Design review of a nanobody against a Nocardia TerD family protein

The target was a TerD family protein from Nocardia, or possibly one domain of it, with this sequence: MSVPLLDGDGAPLDCVEWALGWDSLESALGVEVDPGVAVANRFDVNLAALMFSGEQLVDVVFHEHLMSADGAVRHTGDNLTGEGVGANEHILVDLSRISDAVTSIFFTATSYTAMPFTEIPNSYCRVTDPTTLLDIARYTLTGSSDTAFVVGKLTRTPVEWVFAGIGVGAPATHVAEMVPYLAPYLP

The starting nanobody, numbered sequentially along the chain rather than by an antibody scheme, was: DVQLVESGGGLVQPGGSLRLSCAASGDILSTITEGWYRQAPGKQRELVATIEFYGKIEYADSVKGRFTISRDNAKNTVYLQMNSLRPEDTAVYYCNALRVYRGPRRYDYWGQGTLVTVSS

Co-folded model of the target and the binder:
């Protein structure tokens, strides 16, 4: 089900934020661990945005390409440990700046170390209004036995951008491997 | 495994043009970077051009403005259009594909090469 991206007054949002969170090893165990142990056992989950013009992939924003060519989609960078309060990785989307050629944007989460989401504590993805920090949607990833997740998409309509959750697992460990799994959801 | 097959090399006069093709077959779904490299006699293999799976293209300075890399995803084929060829472009041209496997592992695959000779 697609929903329009609106603020509390019913006006179209200018920006949305996708956030990916999970607990660090230290948070999951409830103790501090040596830095070498933390690095060796870290959870490396990556949030990505894949931008399409019709059926053609035209850009990807992820930890190795932090900003789209049009400047509208920005990644905050890779968080290798999951440490800190709140979400660990963020992608900010300026809906007003997205190139006119782009018709949809998909968001995915991948476990880079191939650890399935059932073993990554308290993993989730949120879609938020970044000005209020209120959730538009939230997805728990911890229950999935897969290593990747197609979270949802934004779709351009003649009047507005709309959001749709997808919520499908995939066996990928890199965003490049996700592209075939998006095909059923392209317009 | 991935197989890469180059074609389109040959003999051409200075100022001429050639188009190289690299057809990929096999397990190609995890390819993140494709490119062309060249090796002149007695020299090390050097980068010519790359294209990322998300479309970003880079060229060696020596070929900018003369060479164009492109990709046809329907045919799993990468092209190198070489214009305004010079004797210095004489080399064996190799196609390369960089793939990911099981997290951080990355593997380079290479074609057998196609010879380009630029001479009068």
């Amino acid at each position: 089900m697609s929903v329009p991206l609106l603020d509390g007054d019913g006006a179209p949002l200018d920006c949305v934020e996708w956030a990916l969170g999970w607990d660090s090893l230290e948070s999951a165990l409830g103790v501090e661990v040596d830095p070498g142990v933390a690095v060796a056992n870290r959870f490396d989950v990556n949030l990505a945005a894949l931008m399409f013009s019709g059926e053609q992939l035209v850009d990807v924003v992820f930890h190795e390409h932090l900003m789209s060519a049009d400047g509208a989609v920005r990644h905050t960078g890779d968080n290798l440990t999951g440490e800190g309060v709140g979400a660990n990785e963020h992608i900010l989307v300026d809906l007003s700046r997205i190139s006119d050629a782009v018709t949809s944007i998909f968001f995915t989460a991948t476990s880079y170390t191939a650890m399935p989401f059932t073993e990554i504590p308290n993993s989730y993805c949120r879609v938020t209004d970044p000005t209020t920090l209120l959730d538009i949607a939230r997805y728990t990833l911890t229950g999935s036995s897969d290593t990747a997740f197609v979270v949802g998409k934004l779709t351009r309509t003649p009047v507005e951008w709309v959001f749709a959750g997808i919520g499908v697992g995939a066996p990928a460990t890199h965003v490049a491997e996700m592209v075939p799994y998006l095909a059923p959801y392209l317009p | 495994d991935v197989q890469l097959v180059e074609s389109g090399g040959g003999l051409v006069q200075p100022g001429g043009s050639l188009r190289l093709s690299c057809a990929a077959s096999g397990d190609i779904l995890s390819t993140i970077t494709e490119g062309w490299y060249r090796q002149a006699p007695g020299k090390q293999r050097e980068l010519v051009a790359t294209i990322e799976f998300y479309g970003k293209i880079e060229y060696a300075d020596s070929v900018k403005g003369r060479f164009t890399i492109s990709r046809d995803n329907a045919k799993n084929t990468v092209y190198l259009q070489m214009n305004s060829l010079r004797p210095e472009d004489t080399a064996v041209y190799y196609c390369n594909a960089l793939r990911v496997y099981r997290g951080p592992r990355r593997y380079d695959y290479w074609g057998q090469g196609t010879l380009v000779t630029v001479s009068s």

All structures and binding outcomes here were predicted, with no experimental measurements behind them.

The first round combined F53V in the binder's CDR2 with R102K in its CDR3. Versus the starting design, which served as the parent sequence, this variant was predicted to be a far weaker binder. F53 had rested against the target's V60, F62, H174, V175 and A176, a largely nonpolar patch formed by strand, loop and helix, whereas R102 had only grazed target T173. The variant could not be placed on the target with confidence. Shrinking a broad aromatic ring to valine seemed the likelier cause, although the two substitutions were not separated.

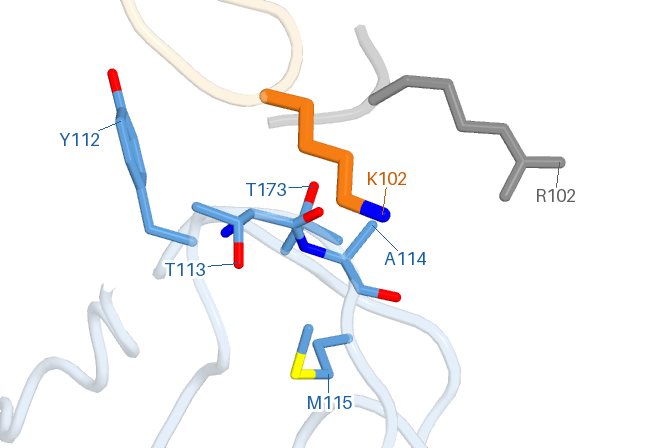
R102K in the variant laid onto the parent's pose, near target Y112, T113, A114, M115 and T173, with the old side chain gray, the new one orange and target residues blue. Only one of the repeated predictions is pictured each time, with dashes for its possible hydrogen bonds; the discussion ignores those that don't recur across predictions.

In round two, F53N+G103N within the binding region was predicted to strongly disfavor binding. Asparagine offered a small polar amide where F53 had supplied a hydrophobic face. The other substitution added a side chain to CDR3 residue G103, whose backbone had formed a hydrogen bond with target T173. No reliable model of the complex emerged, and either change could have been responsible.

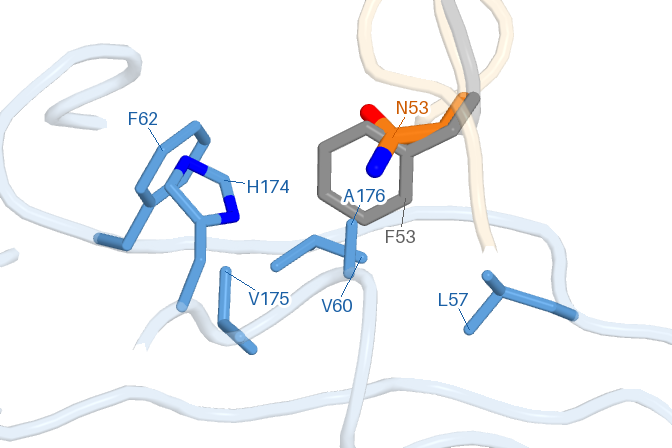
F53N in the variant superimposed on the parent's pose, with target L57, V60, F62, H174, V175 and A176.

Round three tested L29F+F53M+R102Y+P104S, which was computed to be a much weaker binder than the parent sequence. In the parent, L29 of CDR1 lay against target P180 and P104 of CDR3 against target Y112. Methionine kept position 53 hydrophobic but lacked a flat, rigid ring, and serine gave up the proline's ring and its restraint on the backbone. With no dependable pose and several changes at once, the loss could not be assigned to any one of them.

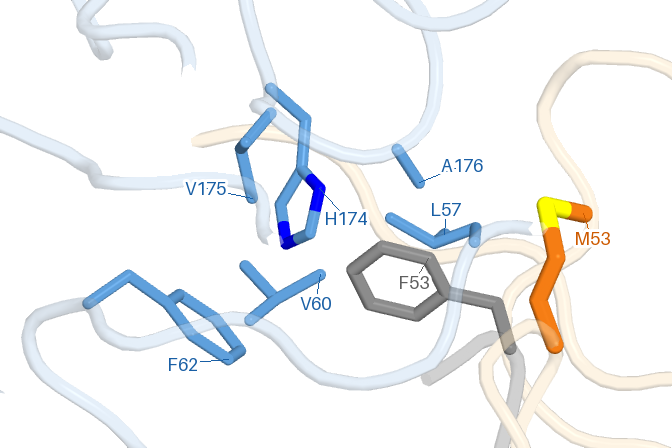
F53M in the variant overlaid on the parent's pose, beside target L57, V60, F62, H174, V175 and A176.

Round four made F53H alone, and the variant was expected to bind far less strongly. Histidine retained an aromatic ring, but a smaller and more polar one, and the model no longer settled on a bound position. This isolated position 53 as sensitive. The patch around target V60, F62 and V175 apparently needed the size and hydrophobicity of phenylalanine, a reading consistent with the earlier variants at this position.

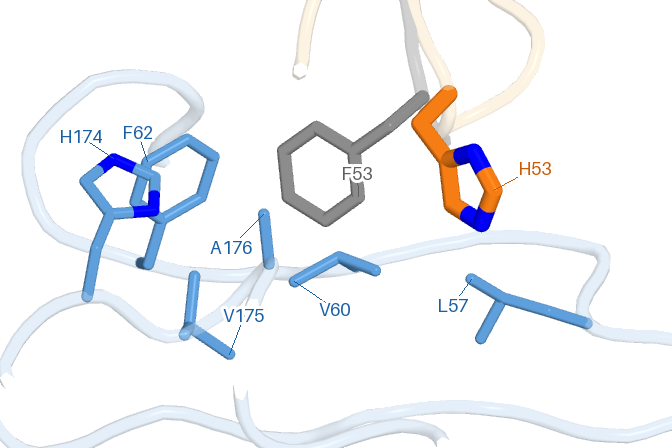
F53H in the variant laid onto the parent's pose, among target L57, V60, F62, H174, V175 and A176.

Round five tried L29D, which on its own appeared roughly binding-neutral in the prediction. The leucine's packing against target P180 gave way to glancing contacts with A176, E177 and P180 on the same helix. Since even a negative charge near target E177 was tolerated, the leucine probably contributed little. The parent sequence was retained.

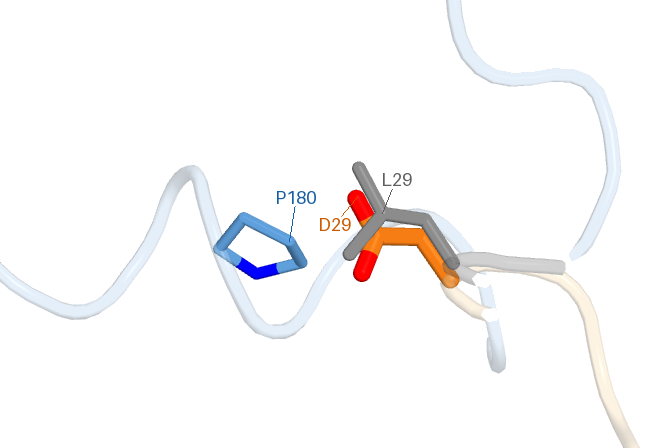
L29D beside target P180.

Round six paired L29V with R106N, and there was reason to expect weaker binding. R106 in CDR3 had formed a salt bridge with target E64, which a short, uncharged asparagine could not reproduce. The variant's placement was uncertain, so its new contacts could not be read. Given the tolerance just seen at position 29, the missing charge was the more plausible explanation, though it was not tested alone.

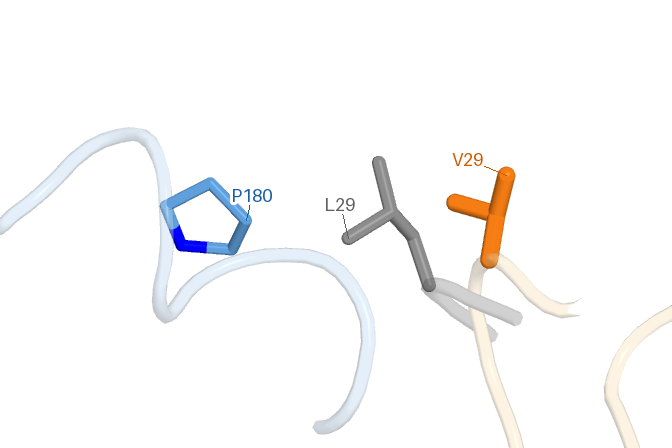
L29V next to target P180.

Round seven introduced S30G+F53I+V100L+G103A, and versus the parent sequence this variant was probably a far weaker binder. S30 in CDR1 had hydrogen-bonded to and lain against target E177, while V100 in CDR3 had packed against target H174. Both were altered along with the ring at 53 and the glycine at 103, and no convincing complex was obtained. The result fitted a need for F53 but said little about the other substitutions individually.

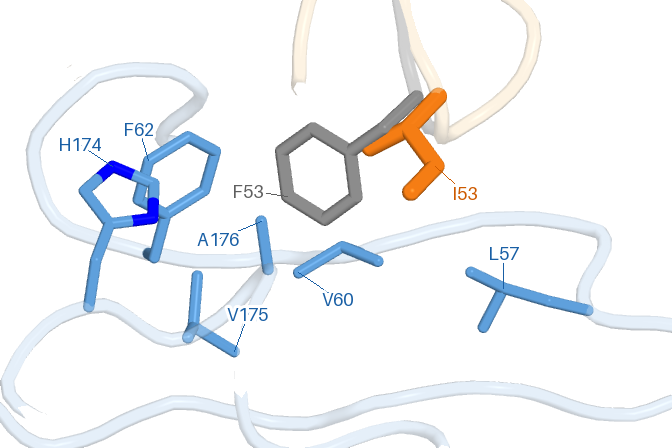
F53I in the variant superimposed on the parent's pose, with target L57, V60, F62, H174, V175 and A176.

In round eight, S30L was predicted to disfavor binding by a wide margin. A small hydroxyl-bearing side chain next to target E177 became a bulky hydrocarbon, and the variant had no well-defined binding pose. Leucine could not make the serine's hydrogen bond, and it may also have crowded the target helix. This round did not distinguish between those explanations.

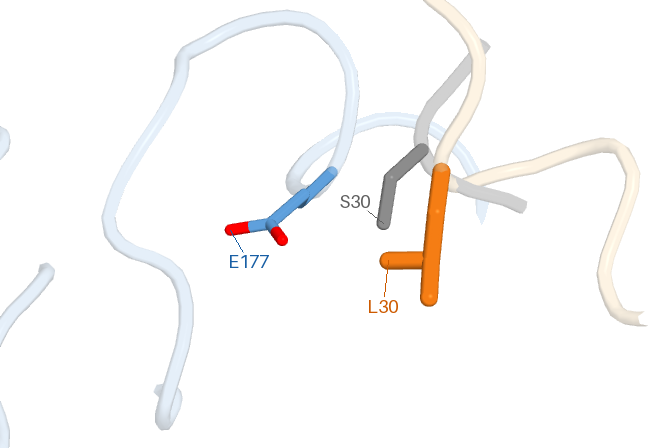
S30L alongside target E177.

Round nine tested L29N+E58D+R102G+Y107E, computed to be about as effective a binder as the parent sequence. N29 only brushed target A176 and E177, in place of the leucine's packing on P180. G102 stayed in marginal contact with target T173, as the arginine had been, and binder positions 58 and 107 had no persistent target contact before or after. These positions seemed permissive in this background, although offsetting effects were possible. None of the substitutions was carried forward from this round.

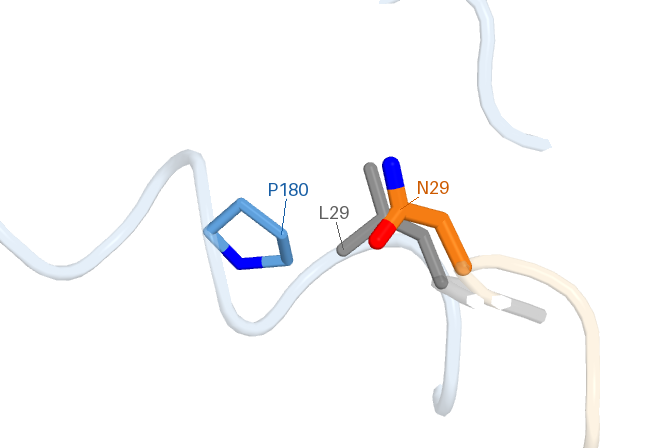
L29N near target P180.

Round ten made I32L+L98G+R99Y+R106K, and the variant was expected to bind much less strongly. I32 in CDR1 had only skimmed target H174 and A176, and L98 and R99 in CDR3 had made no lasting target contact. Lysine preserved the positive charge that had faced target E64. The old contacts therefore did not explain the loss, and no trustworthy pose showed new ones. Changes at the base of CDR3, particularly leucine to flexible glycine, might have unsettled the loop.

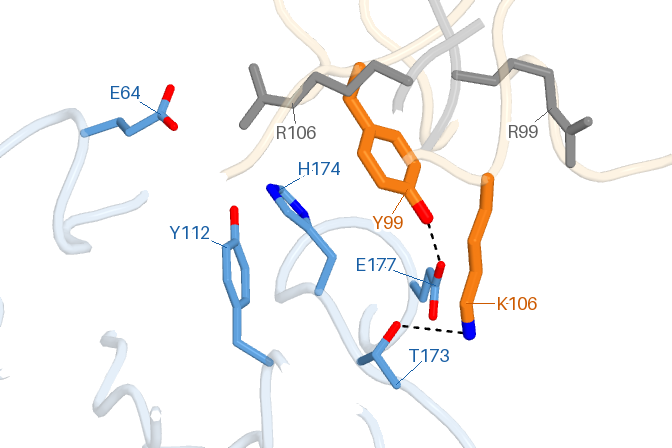
R99Y and R106K with target E64, Y112, T173, H174 and E177.

Round eleven tried L29I, which by itself appeared to leave predicted binding about the same. Isoleucine packed against target P180 as leucine had, so the change in branching made little difference. Together with L29D, this suggested that position 29 was undemanding. The starting design remained the parent sequence.

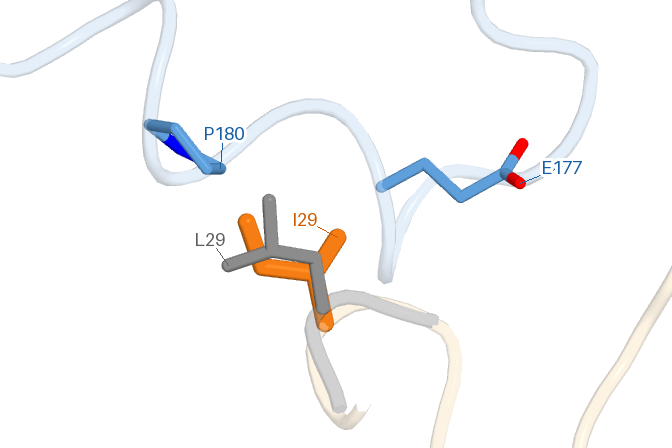
L29I beside target E177 and P180.

Round twelve combined S30G with R106K, and the prediction gave reason to expect stronger binding. G30 lost the serine's hydrogen bond and made only light contact with target A176 and E177, while K106 kept the salt bridge to target E64. In the new model, binder L29 and V100 both also packed against E177, and binder R102 hydrogen-bonded to the backbone of target P171. Removing the side chain at 30 may have let the binder sit more snugly against the helix, which would make crowding the better explanation for S30L. Neither substitution was isolated, and both were carried forward as the new parent sequence.

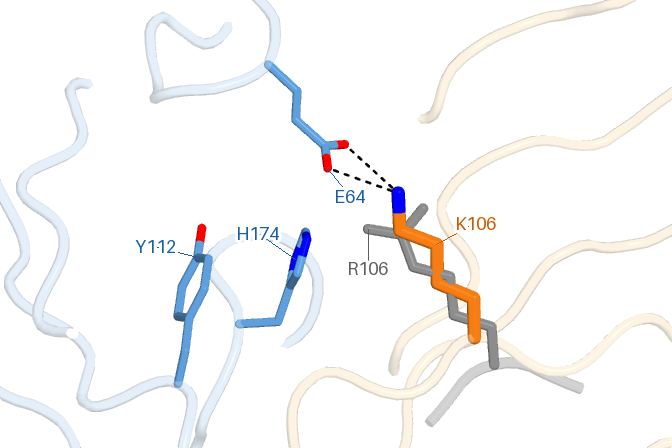
R106K with target E64, Y112 and H174.

Round thirteen introduced L29V+V100H+R102Q+P104W, and versus the updated parent sequence the variant was probably a far weaker binder. V29 kept the contacts with target E177 and P180, and W104 still lay against target Y112. However, H100 touched target H174 without reaching E177, and Q102 traded the hydrogen bond to target P171 for packing on A114. The unchanged binder residue G103 also lost its backbone hydrogen bond to target T173. Larger side chains and the loss of proline may together have displaced the tip of CDR3.

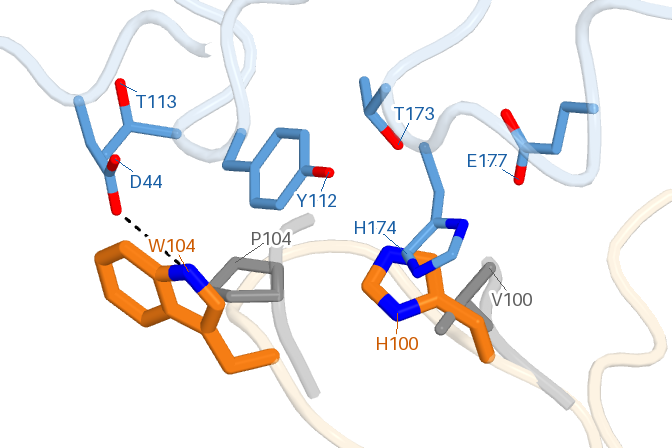
P104W and V100H among target D44, Y112, T113, T173, H174 and E177.

In round fourteen, G103L was predicted to disfavor binding. The backbone hydrogen bond to target T173 disappeared, and leucine made only faint contacts with target T113, A114 and T173. A side chain can disrupt a backbone interaction by restricting the chain's conformation or by preventing close approach. Glycine probably suited this spot for one or both reasons.

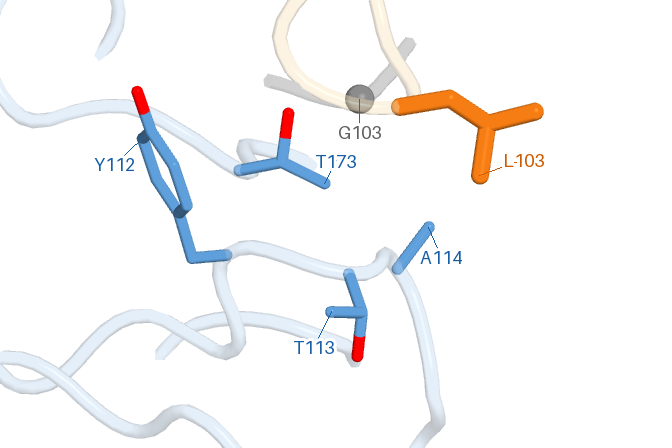
G103L near target Y112, T113, A114 and T173.

Round fifteen tested V100T+R102K, computed to be a weaker binder than the parent sequence. T100 still packed against target H174 and E177, but with a hydroxyl replacing one of valine's methyl groups. K102 lost the hydrogen bond to the backbone of target P171 and merely grazed T173 and E177. Binder I32 gained packing against H174, evidently without compensating. Either the added polarity at 100 or the loss of arginine's reach and hydrogen-bonding group could have accounted for the decline.

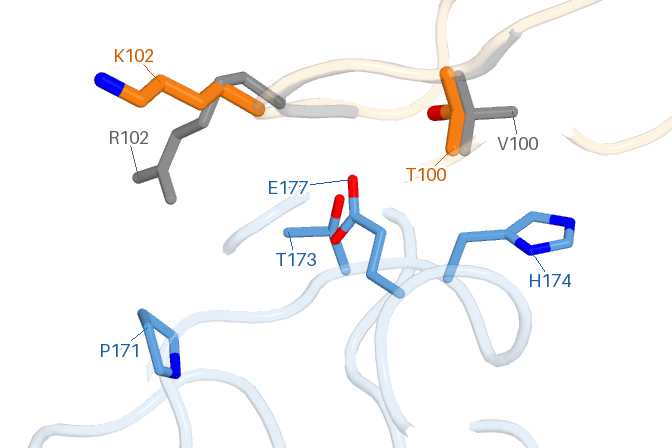
V100T and R102K with target P171, T173, H174 and E177.

Round sixteen made L29N+I32V+Y101V+Y107E, and the variant was expected to bind more strongly. N29 retained the packing against target E177 and P180 and added a hydrogen bond to the backbone of E177. V32 remained at the fringe of target H174 and A176, and binder positions 101 and 107 stayed out of steady contact. The new hydrogen bond was the most visible difference, but it could not be credited alone. L29N and Y107E had also appeared in the neutral ninth round, where N29 made no such bond, so the neighboring G30 may have mattered. All four substitutions joined the parent sequence.

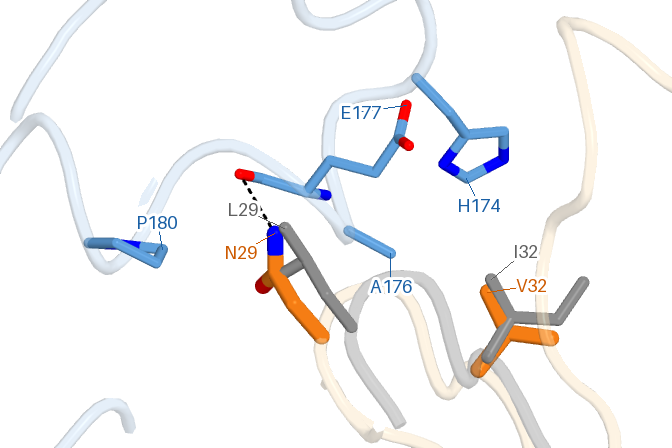
L29N and I32V beside target H174, A176, E177 and P180.

Round seventeen tried R105I, which taken on its own appeared to favor binding in the prediction. Neither arginine nor isoleucine at this CDR3 position touched the target consistently, so contacts did not explain the gain. A branched side chain between binder P104 and K106 might have steadied the loop that presented them, but that was conjecture. R105I was carried into the parent sequence.

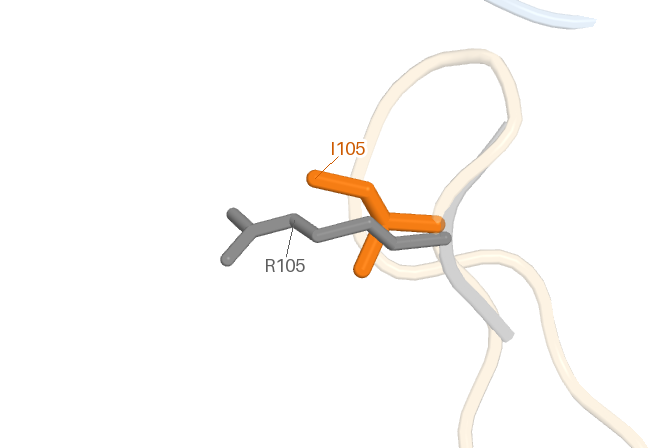
R105I, with no target residue close enough to be drawn.

Round eighteen tested G103D, and there was reason to expect that it made binding far weaker. The aspartate hydrogen-bonded to and packed against target Y112, but the backbone bond to target T173 was lost, as was the packing of binder P104 on Y112. The new side chain appeared to have taken the proline's partner and pulled the loop out of place. As with G103L, new contacts did not replace what glycine had allowed, and the substitution was dropped.

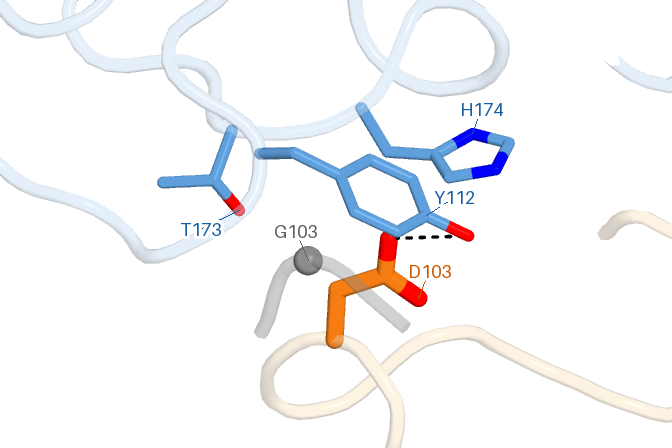
G103D with target Y112, T173 and H174.

The best design overall came from round seventeen and carried L29N+S30G+I32V+Y101V+R105I+R106K+Y107E. It was predicted to bind far more strongly than the starting design, with a confidently modelled interface. Its sequence was: DVQLVESGGGLVQPGGSLRLSCAASGDINGTVTEGWYRQAPGKQRELVATIEFYGKIEYADSVKGRFTISRDNAKNTVYLQMNSLRPEDTAVYYCNALRVVRGPIKEDYWGQGTLVTVSS

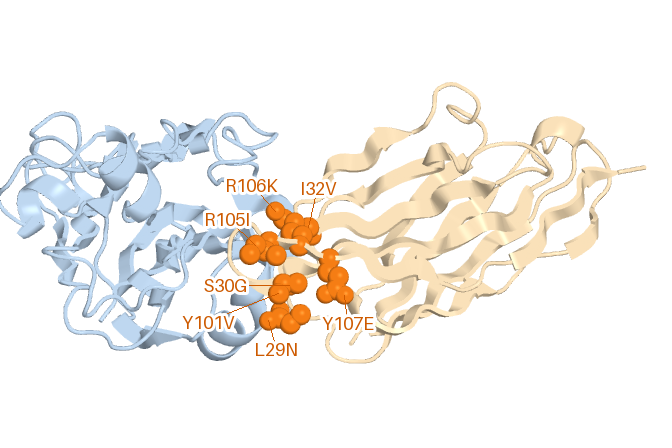
The whole final complex, with the target pale blue, the binder pale orange and the side chains that differ from the start as orange spheres.

The predictions favored a large, nonpolar aromatic ring at binder position 53, covering target V60, F62, V175 and A176. Every variant that replaced this phenylalanine fared far worse, including the single change to histidine. Next to it, binder Y54 lay against target D59, V60, F62 and H65, although its importance was never tested.

In CDR3, the predictions favored glycine at 103 for the backbone hydrogen bond to target T173, and a positive charge at 106, here lysine, opposite target E64. They also supported keeping P104 against target Y112 and the compact, nonpolar V100 against H174 and E177, though these were changed only in combinations. Binder R102 ended with a hydrogen bond to the backbone of target T113 and packing on A114, but its partners varied between models, making its role less certain. Isoleucine was favored over arginine at 105 for reasons the contacts did not reveal.

Along the target helix bearing E177 and P180, the favored CDR1 arrangement was glycine at 30 beside an asparagine at 29 able to reach the backbone of E177. The changes to avoid, on these predictions, were bulk at binder position 30, any side chain at 103, loss of the charge at 106, and smaller or more polar replacements for F53.